# A minibinder against a single-stranded DNA-binding protein

The target was the single-stranded DNA-binding protein from unclassified Candidatus Gastranaerophilales.

Target sequence: MIKTLKGKLKMNEFKILGRLNWLKIQYFDNGTCMTSIYLGKKKPKVDEYETFPILFFNTRKDNVAERIAENCVQGDYIRINGKITVNEYETKDGKKRSKIELIGWNFKKVRWNAELNKYEDIDIDNDENITSDTEQAA

Starting binder sequence: NEEEEELSKRERFNRLKTRFRQLMDEFERNGGKGLEELMSVFIELFEVAAQLPPSAHEQFDEVADEFARLINRFQ

The two are predicted to dock like this:
């Protein structure tokens, strides 16, 4: 209940699972590092795919744009968390326009787990770390 | 009216691509100023191409390569 009151101004998150169809990392002279991806999801009941353009930007605390480009390849299945933003711009006519954009801040590679009938995160390096964390927290 | 919207998106992509190449030429001529507008238009191309068939993704990839080469020349 208290979180609902304090968190309502912070409620801006999307979560999406799909197939990585395209990825490109770019470095710009102003120091920006940006990774652009196309994430594909099959539409229900039709044999068509939706393509979701998602941008990742390195921040001071997390080089997420580099992490996704270094760890993911076309064909991977990925769960992404991020925020929805409005990007405003002006046309040559001086008219202001806006559009909805998806900015990713985290990702996990996933695989289908037939025994659990669901997708699960791939934790390739954490079996020992999971044990250590449990021992330390206890 | 999805067919009219798709044709309009293809037309917008082509106009943005032309605009972006003009901006790249201006960026080169003015000694590397105007990166913010270049990035804004680049992102628009990226987003519009997502709504188009795969040939537009390939055309966008070509534009992305052109942009990367331009940035590298301004070291």

All structures and binding changes described here were computed by a model, not measured.

## The contacts around target W22 and Y38

The first variant made the substitutions H57F+A64N in the starting binder, which served as the initial reference. On the binder's third helix, H57 had rested against target Y38 and A64 against target K24. The predicted effect on binding was strongly negative. The model could not place the variant reliably, so no contacts explained the loss. Both side chains had grown, which may have crowded the interface.

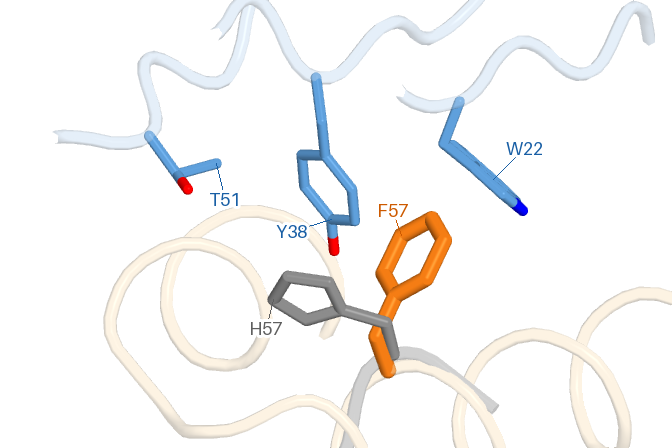
H57F overlaid on the reference pose, with the old side chain gray, the new one orange, and target W22, Y38 and T51 blue. Dashes in these pictures mark polar contacts in a single prediction; the text follows the consensus of the predictions, so the two can differ.

Next came E44Y+H57I+D61Y+F74N. Binder H57 had touched target Y38, while D61 had met target W22 and formed a salt bridge with K24. Binder E44 had only grazed target Y89 and K99, as F74 had target D29. With these substitutions in place, predicted binding fell sharply. No dependable complex emerged, and the loss of D61's charge was just one possible cause.

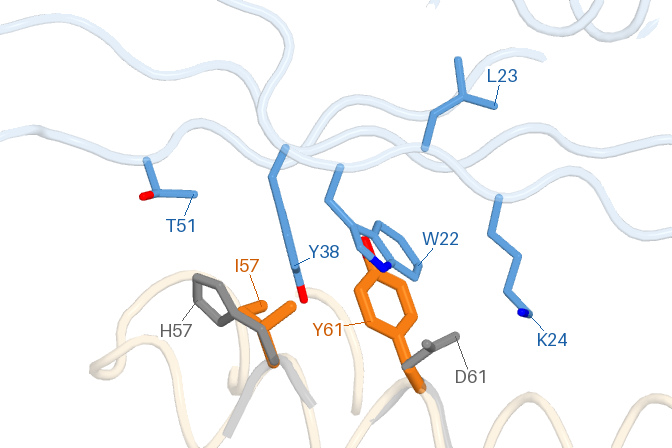
D61Y and H57I overlaid on the reference pose, near target W22, K24 and Y38.

I43N+F60M changed two hydrophobic residues: I43 on the second helix had packed against target M34 and L55, and F60 on the third against target W22. The model rated this a strongly affinity-reducing change. The binding geometry was left uncertain. A polar amide may have suited the nonpolar patch poorly, or methionine may have been a poor stand-in for a flat ring.

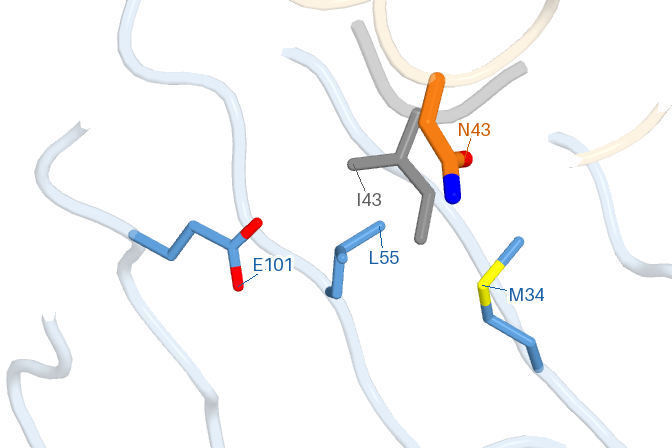
I43N beside target M34, L55 and E101.

In R19K+E47Q+A49R+F60P, binder R19 had lacked a steady partner, A49 had brushed target Y38, and F60 had met target W22. Binder E47 had touched target P53, paired with K99 and sat near the like-charged E101. Introducing the set greatly decreased predicted affinity. No trustworthy placement was found. Proline disrupts helical hydrogen bonding, making F60P a plausible but unproven culprit.

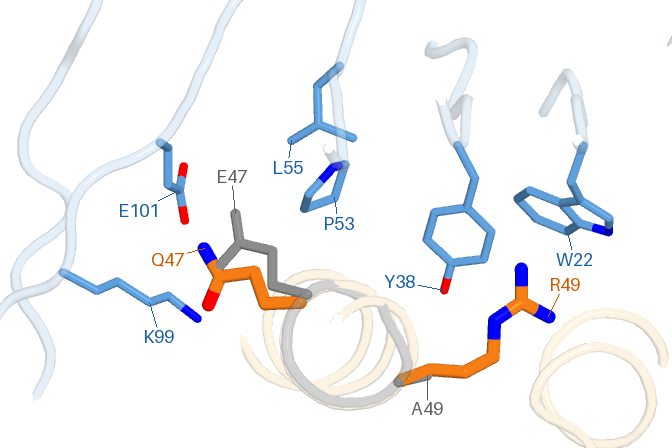
E47Q and A49R overlaid on the reference pose, near target Y38, P53, K99 and E101.

## Target F28 and the strands around P53

A68V altered a third-helix alanine that had made no lasting contact with the target. The variant outperformed the reference in predicted binding and replaced it. V68 packed against target Q26 and F28, suggesting that its extra methyl groups filled unused space. Elsewhere, binder S40, D61 and A64 gained contacts with target Y89, K24 and Q26, respectively. Binder L35 and M39 left target F28, and L35 also left N30.

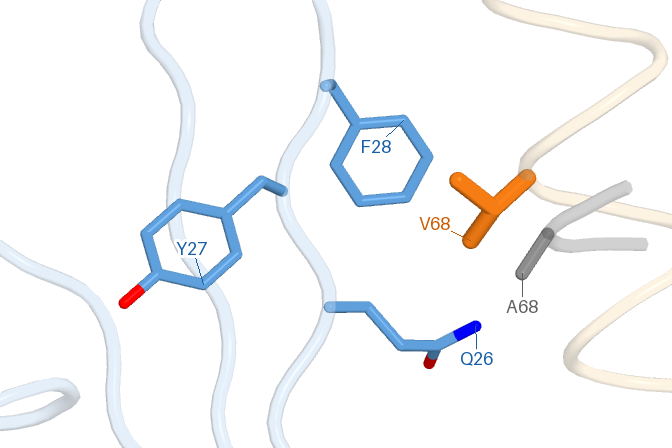
A68V beside target Q26, Y27 and F28.

With V68 carried forward, F46Y+F67Y added a hydroxyl to two rings. Binder F46 had nestled among target S36, I37, Y38, P53, I54 and L55, with a backbone hydrogen bond to Y38. Binder F67 had leaned on target F28. The computed effect on binding was heavily negative. The model settled on no reliable arrangement. Burying a hydroxyl without a hydrogen-bond partner is costly, which could have mattered at either site.

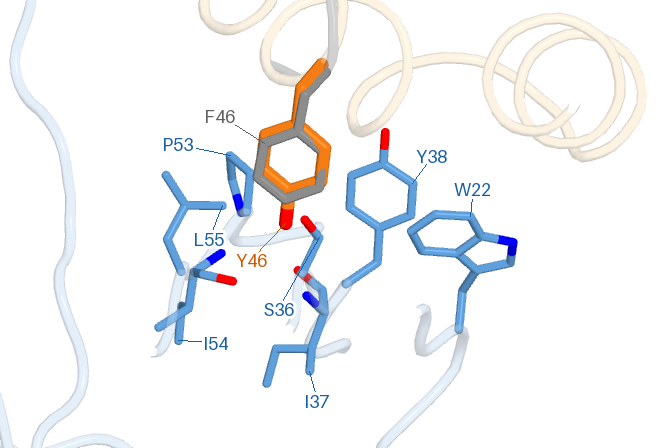
F46Y overlaid on the reference pose, among target S36, Y38, P53 and L55.

F46D+Q75M replaced that same F46 ring and the binder's terminal glutamine, which had hydrogen-bonded to the backbone of target D29 and N30. With the pair in place, modelled binding dropped steeply. The new contacts could not be established. Aspartate probably fitted the ring's site badly, but methionine also lacked the amide that had engaged the target loop.

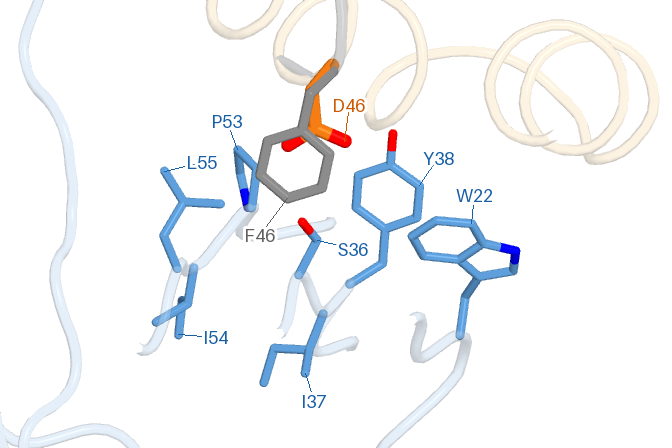
F46D overlaid on the reference pose, among target S36, Y38, P53 and L55.

M39A+E47Q lay on the second helix. Binder M39 by now had no steady contact, while E47 touched target P53 and remained close to E101. The pair was predicted to enhance affinity and became part of the reference. A39 made no steady contact either, whereas Q47 kept target P53 and hydrogen-bonded to the backbone of I100. Binder E37 and V41 also gained packing on target Y89, and S40 a hydrogen bond to target N87.

Replacing an acid with a neutral amide probably eased repulsion from target E101, although M39A may have contributed. E47Q had also appeared in the unfavorable set containing F60P, a reminder that a group's outcome need not apply to each member.

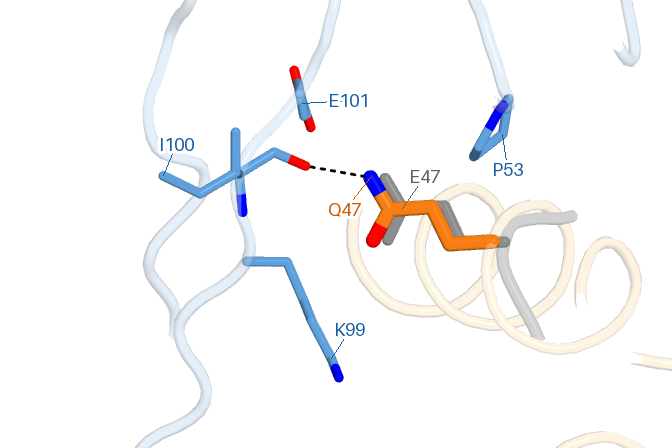
E47Q beside target P53, K99, I100 and E101.

## The strand surface around target W22, K24 and S36

F60Y, alone, added a hydroxyl to the binder ring that had rested on target W22. Introducing it greatly decreased computed affinity. Y60 still packed on that tryptophan, and binder V41 lost its contact with target Y89. These modest differences did not explain so large a loss, though the hydroxyl may have been awkward to bury.

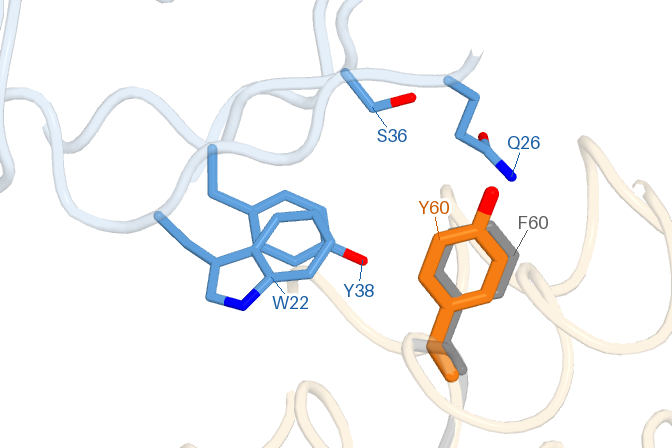
F60Y beside target W22, Q26, S36 and Y38.

A64Q lengthened a residue that had touched target K24 and made a backbone hydrogen bond to Q26. In predicted binding, this variant fell far short of the reference. Q64 packed against target Q26 and hydrogen-bonded to S36, but the alanine's original interactions disappeared, as did binder V41's contact with target Y89. A small side chain probably let the helix sit close, an advantage that the new hydrogen bond could not replace.

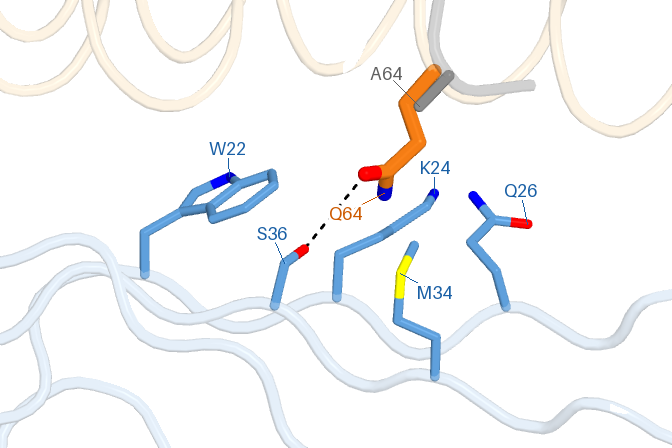
A64Q beside target K24, Q26 and S36.

F46E exchanged only the binder phenylalanine lying across target residues 36–38 and 53–55. Its predicted effect on binding was severely negative. No credible bound structure resulted, but here the loss belonged to a single substitution. Glutamate presumably gave up broad aromatic packing while bringing a charge into largely nonpolar surroundings.

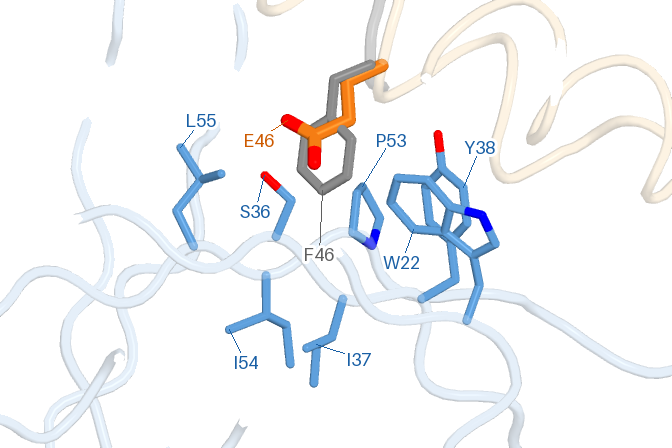
F46E overlaid on the reference pose, among target S36, Y38, P53 and L55.

V41A+F46H+A50F+F60Y revisited the F46 site and F60's contact with target W22. Binder V41 had packed on target Y89, and A50 against target Y38, T51 and P53. With all four in place, expected binding fell markedly. The model could not dock the variant convincingly. F60Y had already been unfavorable alone, so the result said little about the other three.

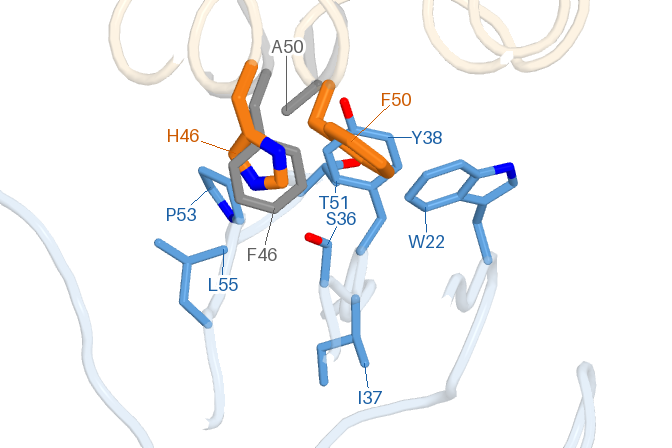
F46H and A50F overlaid on the reference pose, near target Y38, T51, P53 and L55.

S40N+D61W enlarged two polar residues. Binder S40 had hydrogen-bonded to target N87 and touched Y89, while D61 had packed on target W22 and K24, forming a salt bridge with the lysine. This was predicted to be a strongly affinity-reducing change. With no clear placement to inspect, crowding at either site and the missing charge remained only possible explanations.

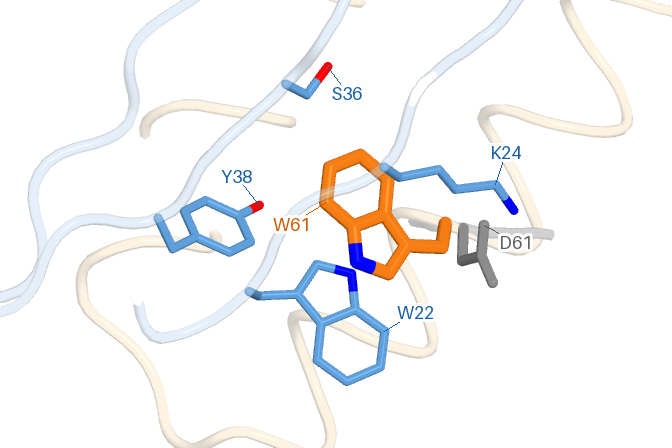
D61W beside target W22, K24, S36 and Y38.

R19E+S40G+D61S+I71V spanned all three helices. Binder S40 and D61 had held the contacts just described, R19 had skimmed target K92, and I71 had packed on target F28. Introducing the set increased predicted affinity, and all four substitutions passed into the reference. E19 formed a salt bridge with target R97, and G40 made a backbone hydrogen bond to target N87. S61 touched and hydrogen-bonded to target K24, while V71 stayed on target F28. Binder A50 and Q51 also gained backbone-mediated hydrogen bonds with target T51.

The charge reversal plausibly suited the basic patch at target K92 and R97, and the smaller side chains may have allowed a closer fit. No one substitution could be given the credit.

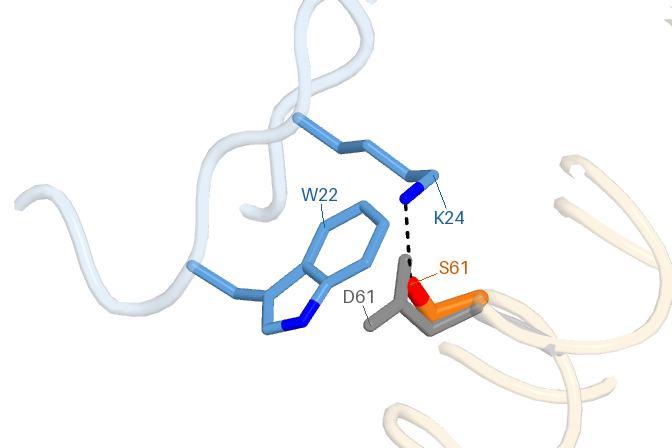
D61S beside target W22 and K24.

## The patch at target Y38, T51 and P53

F42V+A50L shrank one second-helix residue and enlarged another. Binder F42 had rested on target M34, and A50 had met target Y38, T51 and P53, with a backbone hydrogen bond to T51. The variant substantially underperformed the reference in modelled binding. V42 had no steady contact. L50 kept the alanine's neighbors, but both it and binder Q51 lacked the hydrogen bonds to target T51, and binder F46 lost target I37. Valine was probably too short to reach, while leucine may have pushed the helix away.

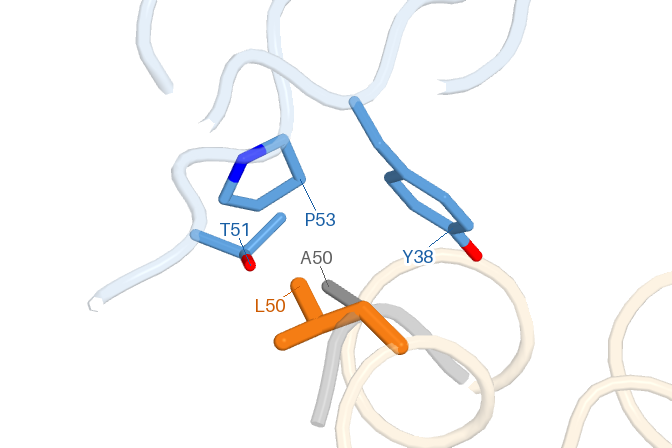
A50L beside target Y38, T51 and P53.

A50Y+S61D placed a ring at the same alanine site and restored aspartate where binder S61 had hydrogen-bonded to target K24. The predicted effect on binding was strongly negative. D61 regained its salt bridge with target K24 and its packing on W22. Y50 touched target Y38 and T51 but not P53. The hydrogen bonds from binder positions 50 and 51 to target T51 vanished, and binder H57 lost target W22. Since earlier references had accommodated D61, the bulky tyrosine seemed the likelier cause, though it was not tested alone.

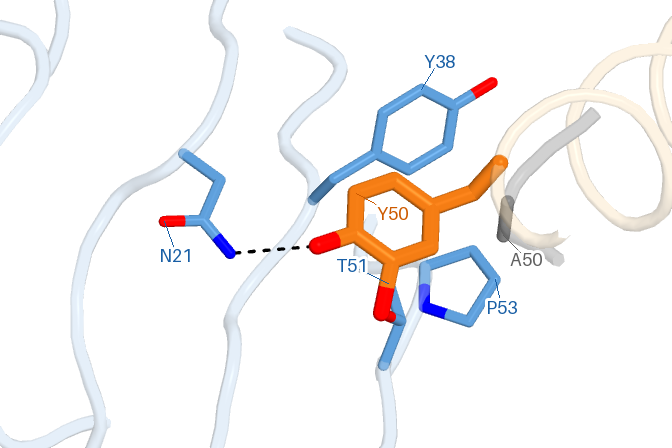
A50Y beside target N21, Y38, T51 and P53.

## The interface as a whole

The best design carried R19E+M39A+S40G+E47Q+D61S+A68V+I71V. It was predicted to bind far better than the starting binder, and its interface was modelled with confidence.

Final binder sequence: NEEEEELSKRERFNRLKTEFRQLMDEFERNGGKGLEELAGVFIELFQVAAQLPPSAHEQFSEVADEFVRLVNRFQ

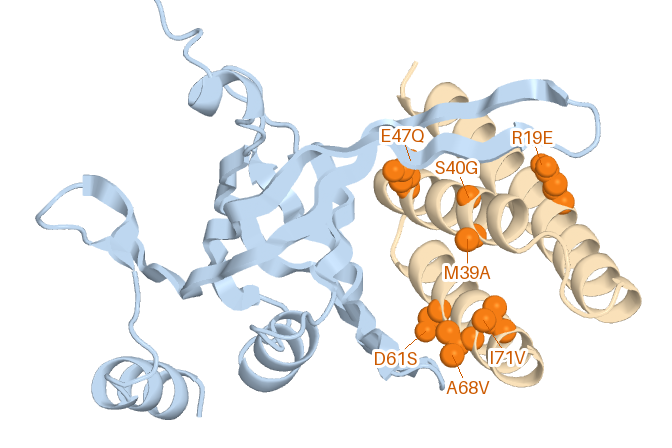
The final complex, with the target pale blue, the binder pale orange and the side chains that differ from the start as orange spheres.

The predictions favored a binder built around phenylalanines: F46 across the target strands bearing Y38 and P53, and F60 against target W22, supported by F42 on target M34. Around target F28 they favored a hydrophobic group of binder F67, V68 and V71, with valine at 68 the only gain isolated by a single substitution.

They also favored keeping alanine at binder position 64 and probably at 50, where the helices approached the target closely. On evidence from combined substitutions, they preferred neutral Q47 near target E101, acidic E19 facing target R97, and small residues at binder positions 40 and 61.

The clearest things to avoid, by these predictions, were an acid at binder position 46, tyrosine at 60 and glutamine at 64. Bulk at 50 or 61, a polar residue at 43 and proline within the third helix also looked unfavorable, though each appeared only alongside other substitutions.